Engineer: The target is the SXP/RAL-2 family protein Ani s 5-like cation-binding domain-containing protein from Ascaridoidea.

Target sequence: MALLQPQWTTLELLTPKFLSDATAEARQQFAQIIFDNSLTIAQIREKLNEWAAQQGPEIQSEFEAAQMEMKSGLEQVSKAIPQSSLSDAAKEAFAKLQEMVADMDQTAGQQREQIMSYIDSLPQEVRSEMNGYIQSVVKDAVVAIKAKIQ

Starting binder: QSPSPAFAKNAIAYFVARKMAERIEKQLEEVDPDDPEEKEELEEMLYRLKMIIRFYKFLLASALANQ

The predicted pose of the binder on its target:
């Protein structure tokens, strides 16, 4: 029991604020929506917006802030990838993945399968380059998070 | 050129959550069957991590669709 405390602390740091502030019942309702692989991405968005509106203004504001954070960060990444040292093939692959992920009419299950199939179709050297780029972005930040916990 | 702080934060949360979920799945394969309390804690952590991972995937899709 006590051996899991560092993992519980890490989990709390990873949890979006609106979920931490929500009731257990609200979190369960949220989970029922987000885990439904038969819903399209557009349907998930609609149901989550309705869910957030039912939780009151504080939770709704925190949920909307999470959406704006992702949107802002993604706009900056869209500028950074073309300026990176990635090969043209890797840049094209990232652009294609972004286009595939943006399809709101596919179900969550279809999205997973289509993305996995596309990645499997890429040359190994391109996949390795893309993974290396993502790992470099995450690596320094993971070290910083662990240092704060320790 | 480094990514924005906001994107880095979201990417960190997503990939750390995935790595942690992988570790917990491995821990579940090795948990003592006579210690149901540890198993229940690991399962609860995994459930919460999967929910967080799904949410970030959704956020990415929603943000890309809106530009």
């Amino acid at each position: 029991m006590a051996l899991l405390q560092p993992q519980w602390t890490t989990l709390e740091l990873l949890t979006p604020k609106f979920l931490s502030d929500a009731t257990a019942e609200a979190r369960q309702q949220f989970a029922q929506i987000i885990f439904d692989n038969s819903l399209t991405i557009a349907q998930i968005r609609e149901k989550l917006n309705e869910w957030a509106a039912q939780q009151g203004p504080e939770i709704q504001s925190e949920f909307e802030a999470a959406q704006m954070e992702m949107k802002s960060g993604l706009e900056q990444v869209s500028k950074a990838i073309p300026q990176s040292s990635l090969s043209d093939a890797a840049k094209e692959a990232f652009a294609k993945l972004q286009e595939m992920v943006a399809d709101m009419d596919q179900t969550a299950g279809q999205q997973r399968e289509q993305i996995m199939s596309y990645i499997d179709s890429l040359p190994q050297e391109v996949r390795s380059e893309m993974n290396g780029y993502i790992q470099s972005v995450v690596k320094d930040a993971v070290v910083a998070i662990k240092a704060k916990i320790q | 050129q480094s990514p924005s702080p906001a994107f880095a934060k979201n990417a960190i949360a997503y990939f750390v959550a995935r790595k942690m979920a992988e570790r917990i799945e491995k821990q579940l394969e090795e948990v003592d069957p006579d210690d149901p309390e540890e198993k229940e804690e690991l399962e609860e952590m995994l459930y919460r991590l999967k929910m967080i991972i799904r949410f970030y995937k959704f956020l990415l899709a929603s943000a890309l669709a809106n530009q």

Analyst: Every structure and binding outcome here is computed, not measured.

Engineer: Is the binder expected to keep, gain or lose binding with Ala13Ser and Leu49Arg?

Analyst: It is likely to lose a great deal. Binder Leu49 packs against target Leu11, which arginine hardly reaches, while Ser13 rests on target Leu14. A charge on this greasy patch is the likelier cause.

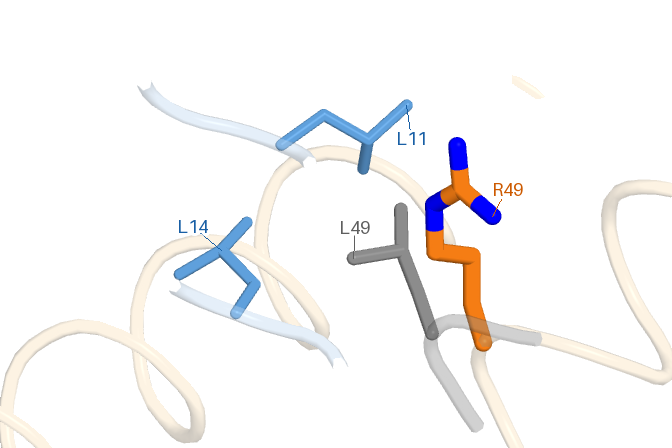
Leu49Arg near target Leu11 and Leu14, with old side chains gray, new ones orange and target residues blue. Only one of the repeated predictions is pictured each time, with dashes for its possible hydrogen bonds; a bond that most other predictions lack is treated as absent in the text.

Engineer: Say whether Glu37Ser with Arg54Gln hurts or helps.

Analyst: Neither, by prediction. Gln54 loses arginine's hydrogen bonds to target Asn37 and the Ile34 backbone but still lies against Ile34 and Phe35. Binder position 37 has little contact either way.

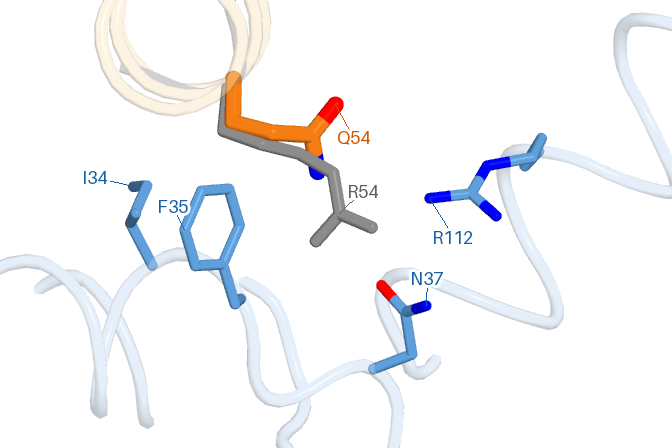
Arg54Gln with target Ile34, Phe35, Asn37 and Arg112.

Engineer: Does Lys9Glu with Ala61Val outperform the reference, still the starting binder?

Analyst: No, it is predicted to underperform. Glu9 gives up the salt bridge to target Glu69 and may repel it. Val61 adds target Ile41 and Gln111 to its contacts but may crowd binder Phe58, which loses Ile41.

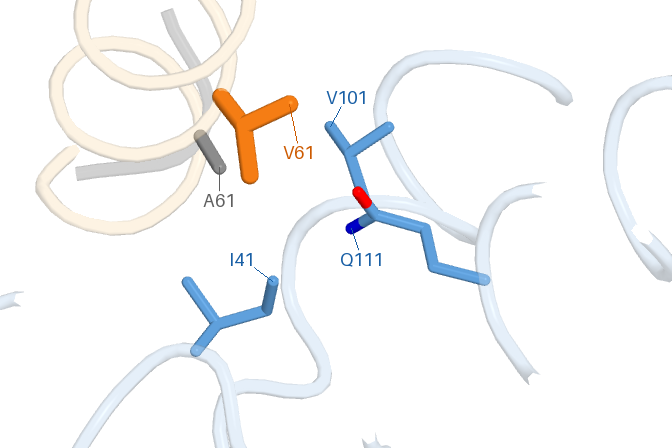
Ala61Val with target Ile41, Val101 and Gln111.

Engineer: True or false: Ile52Leu with Leu64Ala weakens binding.

Analyst: False, predicted binding strengthens, and this becomes the reference. Leu52 keeps target Leu14, Thr15 and Pro16; Ala64 keeps target Val101 and Ala102 but releases Leu74 and Gln98. The binder's first helix gains contacts with target Glu69 and Met70, so the binder may sit better, though neither mutation can be credited alone.

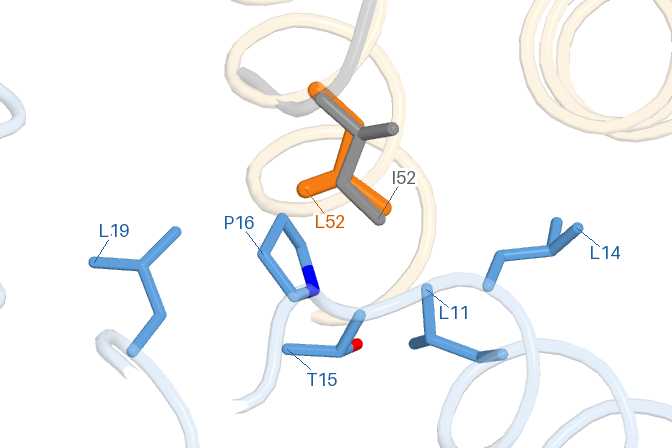
Ile52Leu with target Leu11, Leu14, Thr15, Pro16 and Leu19.

Engineer: Do Glu37Asp and Lys50Tyr help or hurt?

Analyst: Neither, in the model. Tyr50 leans on target Phe35 as lysine does, and the shorter Asp37 lets go of target Met1.

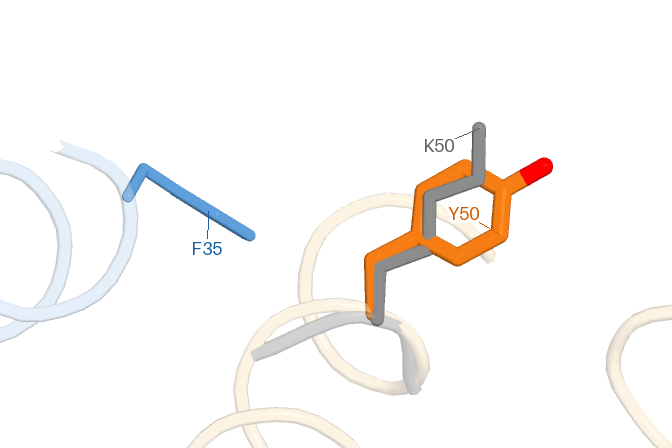
Lys50Tyr beside target Phe35.

Engineer: Do Val16Ser and Phe55Trp make the binder stickier?

Analyst: Yes, it is predicted to be stickier, and both carry into the new reference. Ser16 stays against target Leu14. Trp55 meets the same target Pro16, Phe18, Phe30 and Phe63; its larger ring may fill that aromatic pocket better, but the two mutations' effects cannot be separated.

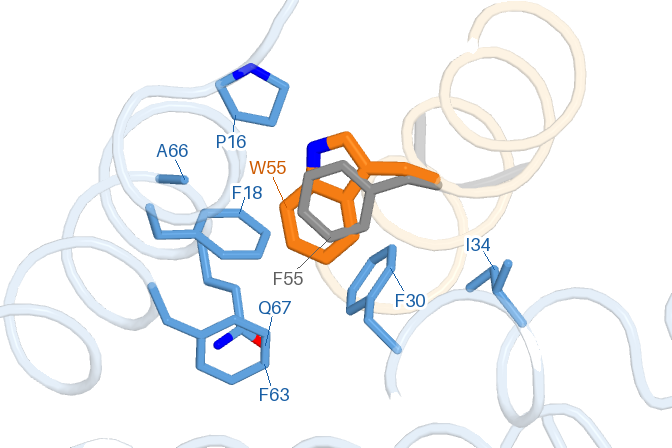
Phe55Trp with target Pro16, Phe18, Phe30, Ile34, Phe63, Ala66 and Gln67.

Engineer: What is expected of binding with Ala13Met and Phe15Lys?

Analyst: It likely holds. Met13 settles onto target Leu14, while Lys15 abandons phenylalanine's contact with target Ile134. The effects may be minor or may cancel.

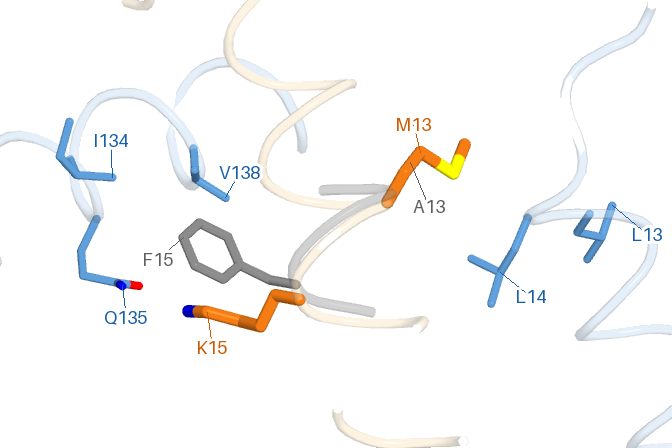
Phe15Lys and Ala13Met with target Leu13, Leu14, Ile134, Gln135 and Val138.

Engineer: Tell me whether Pro5Glu with Arg54Asp hurts or helps.

Analyst: Neither, as computed. Glu5 forms a salt bridge with target Lys148. Asp54 still touches target Ile34 and Phe35, and arginine's hydrogen bonds again seem dispensable.

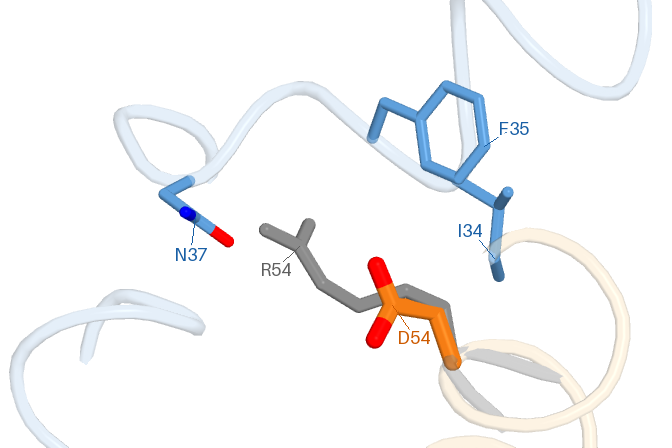
Arg54Asp with target Ile34, Phe35 and Asn37.

Engineer: Is it correct that Met45Gln with Phe58Tyr beats the reference?

Analyst: Incorrect; predicted performance is on par. Gln45 trades packing on target Leu4 and Leu11 for a hydrogen bond to Gln7, and keeps Trp8. Tyr58 preserves the ring's contacts with target Ile34, Ile41, Ile44, Arg45 and Leu48.

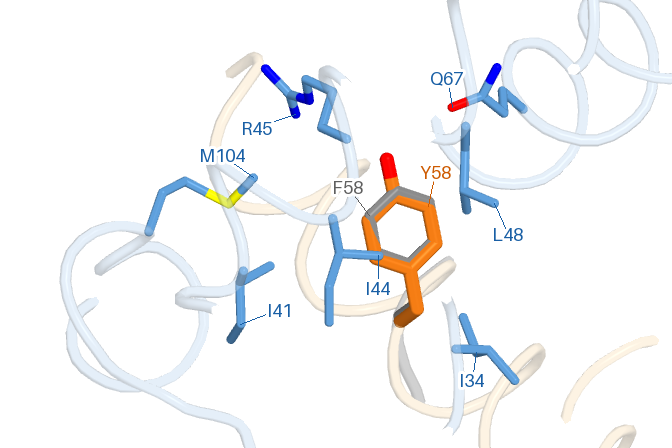
Phe58Tyr with target Ile34, Ile41, Ile44, Arg45, Leu48, Gln67 and Met104.

Engineer: True or false: Ile24Leu with Lys50Glu makes a weaker binder.

Analyst: False; predicted binding barely shifts. Either residue at 24 only grazes target Gln7. Glu50 still rests on target Phe35, so charge seems unimportant there.

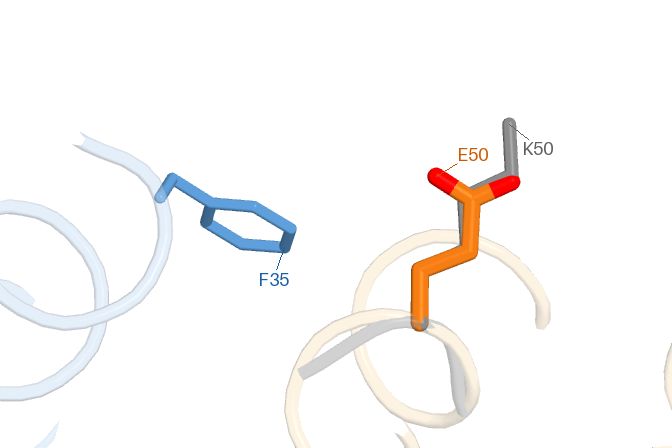
Lys50Glu beside target Phe35.

Engineer: Do Ala8Asn and Ser16Lys help or hurt?

Analyst: They hurt, by prediction. Asn8 loses alanine's contact with target Val137, while Lys16 remains against target Leu14. Larger polar side chains may fit poorly beside these hydrophobic residues, and either could be responsible.

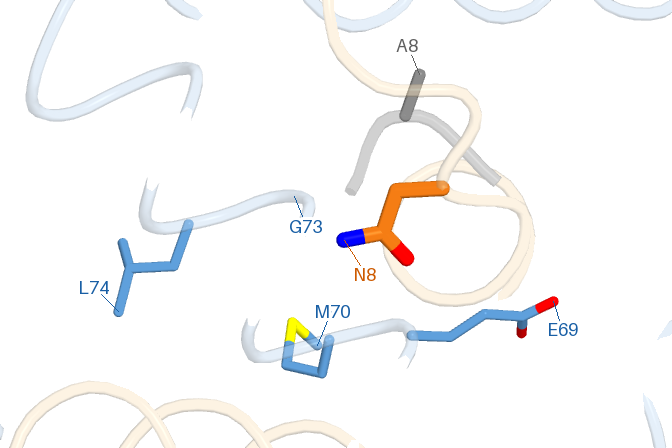
Ala8Asn, with the old binder laid onto the new pose, and target Glu69, Met70, Gly73 and Leu74.

Engineer: Is the binder stickier with Met20Leu and Leu49Val?

Analyst: No, about equally sticky in the model. Leu20 drops target Thr10 but retains Gln7 and Leu11. Val49 also holds target Leu11, suggesting that a smaller hydrophobic residue suffices.

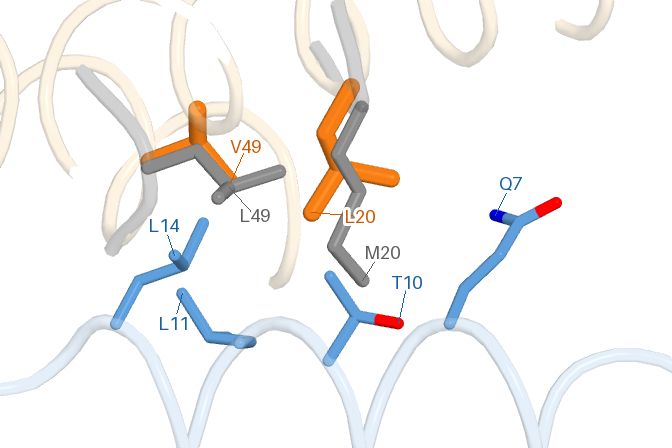
Met20Leu and Leu49Val with target Gln7, Thr10, Leu11 and Leu14.

Engineer: Should Ala13Met with Leu49Val keep, gain or lose binding?

Analyst: It is likely to keep it. Met13 reaches target Leu14 and Val49 stays on target Leu11. Binder Lys9 loses its salt bridge to target Glu69 without evident cost, so that bridge alone may not explain the Lys9Glu design.

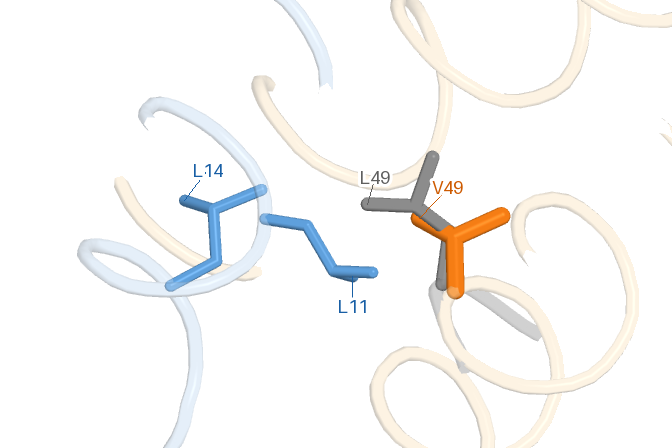
Leu49Val with target Leu11 and Leu14.

Engineer: Say whether Asn10Lys with Phe58Tyr hurts or helps.

Analyst: Neither is predicted. Lys10 keeps target Met70 and takes over the salt bridge to target Glu69 from binder Lys9. Tyr58 again matches phenylalanine's contacts.

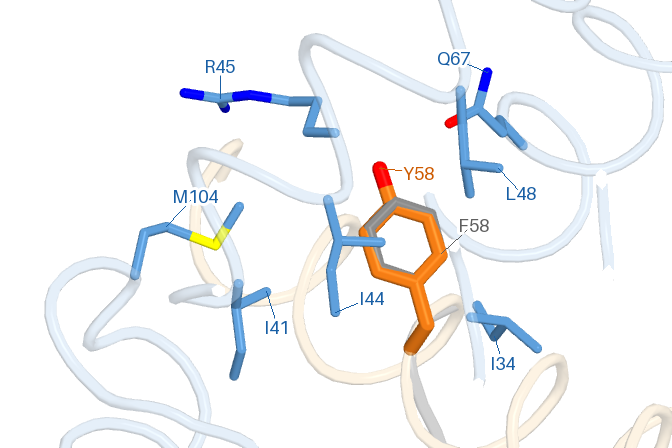
Phe58Tyr among target Ile34, Ile41, Ile44, Arg45, Leu48, Gln67 and Met104.

Engineer: Does Gln27Glu with Asn66Asp outperform the reference?

Analyst: No, they are modelled as on par. Glu27 loses the hydrogen bond to target Gln7, while Asp66 stays against target Lys71 and adds a salt bridge to Arg45, perhaps an even trade.

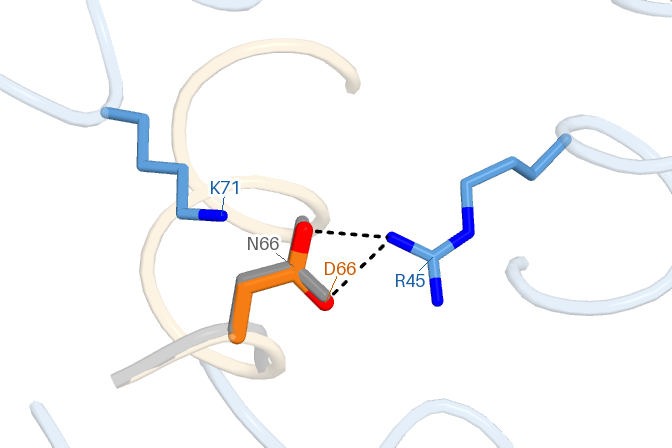
Asn66Asp with target Arg45 and Lys71.

Engineer: True or false: Ser4Val with Met51Ala weakens binding.

Analyst: False; computed binding hardly moves. Val4 exchanges hydrogen bonds with target Gly73 and Gln76 for packing on Ala141, Ala144 and Ile145. Ala51 keeps target Phe35 but loses Phe30 and Ala31. The contacts don't explain why this costs so little.

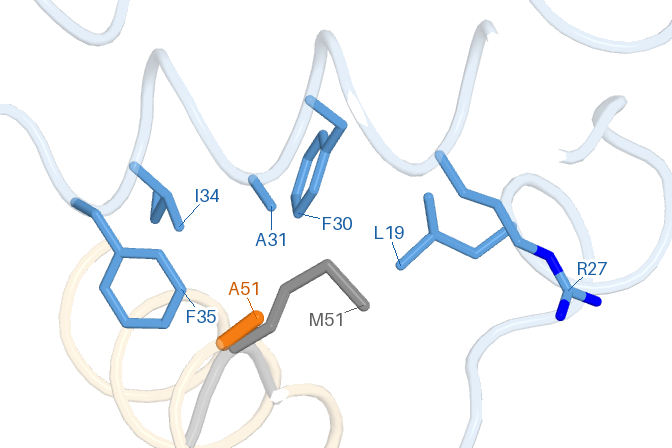
Met51Ala with target Leu19, Arg27, Phe30, Ala31, Ile34 and Phe35.

Engineer: Do Phe7Leu and Leu52Pro help or hurt?

Analyst: They hurt predicted binding badly. Leu7 loses the ring's reach to target Leu74 and Val137. Pro52 keeps target Leu14 but loses Thr15, and lacking a backbone NH, it probably distorts the binder's second helix. Both may contribute.

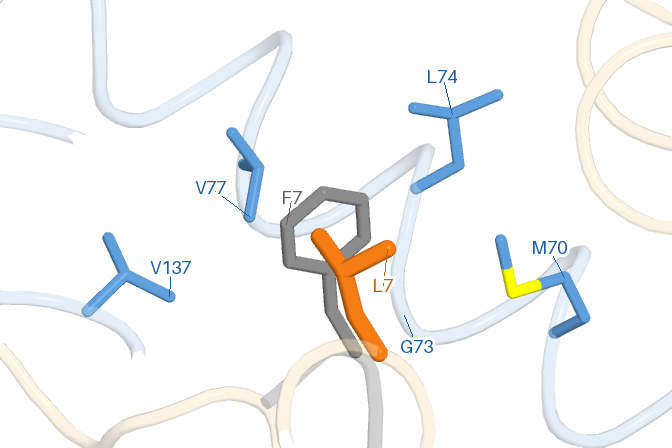
Phe7Leu with target Met70, Gly73, Leu74, Val77 and Val137.

Engineer: Do Ala17Gly and Phe58Leu make the binder stickier?

Analyst: No, far less sticky by prediction. Of the target pocket around binder Phe58, leucine reaches only Ile44, suggesting that it needs a ring to fill it. Gly17, like alanine, only brushes target Leu14, but could loosen the binder's first helix.

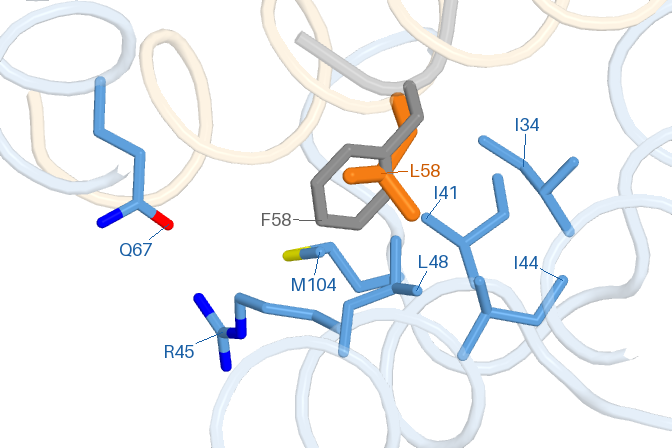
Phe58Leu with target Ile34, Ile41, Ile44, Arg45, Leu48, Gln67 and Met104.

Engineer: What is expected of binding with Glu41Lys and Ala64Asp?

Analyst: It likely weakens. Lys41 moves to target Gln5, giving up glutamate's packing on Met1, Leu4 and Trp8 and its hydrogen bond to Trp8. Asp64 leaves target Val101 and Ala102, nonpolar neighbors that probably suit a charge poorly.

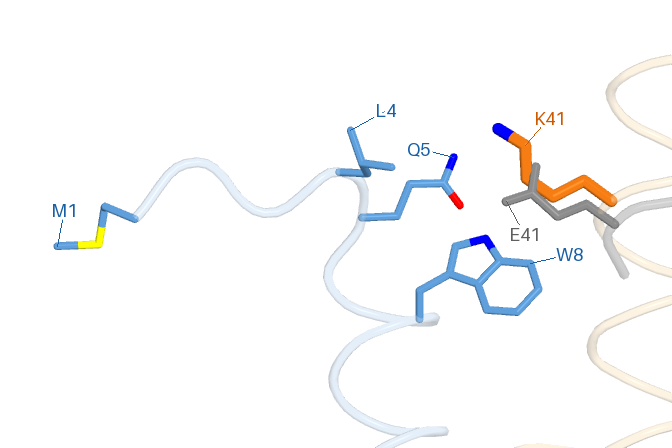
Glu41Lys with target Met1, Leu4, Gln5 and Trp8.

Engineer: Which design is best overall?

Analyst: The one carrying Val16Ser, Ile52Leu, Phe55Trp and Leu64Ala, which is predicted to bind better than the start, with a confidently modelled interface.

Final binder: QSPSPAFAKNAIAYFSARKMAERIEKQLEEVDPDDPEEKEELEEMLYRLKMLIRWYKFLLASAAANQ

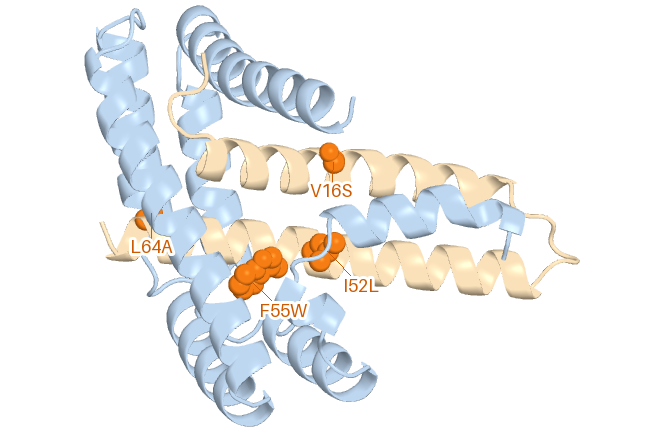
The whole final complex, with the target pale blue, the binder pale orange and side chains that differ from the start as orange spheres.

Engineer: What does this target want from a binder?

Analyst: The predictions favor hydrophobic packing from both binder helices, though paired mutations make individual roles an inference. Aromatic rings appear to anchor it: tryptophan at 55 among target Phe18, Phe30 and Phe63, phenylalanine or tyrosine at 58 among target Ile34, Ile41 and Leu48, and phenylalanine at 7 against target Met70, Leu74 and Val77. Leucine suits 52, beside target Leu14, and leucine or valine suits 49, on target Leu11. Small residues are favored at binder positions 8, 16, 61 and 64, and glutamate at 41, beside target Trp8.

Binder positions 37, 50 and 54 tolerate variety, and added salt bridges bring no clear predicted gain. The models argue against charge at 49 or 64, reversed charge at 9 or 41, shrinking the aromatic anchors, and proline or glycine in mid-helix.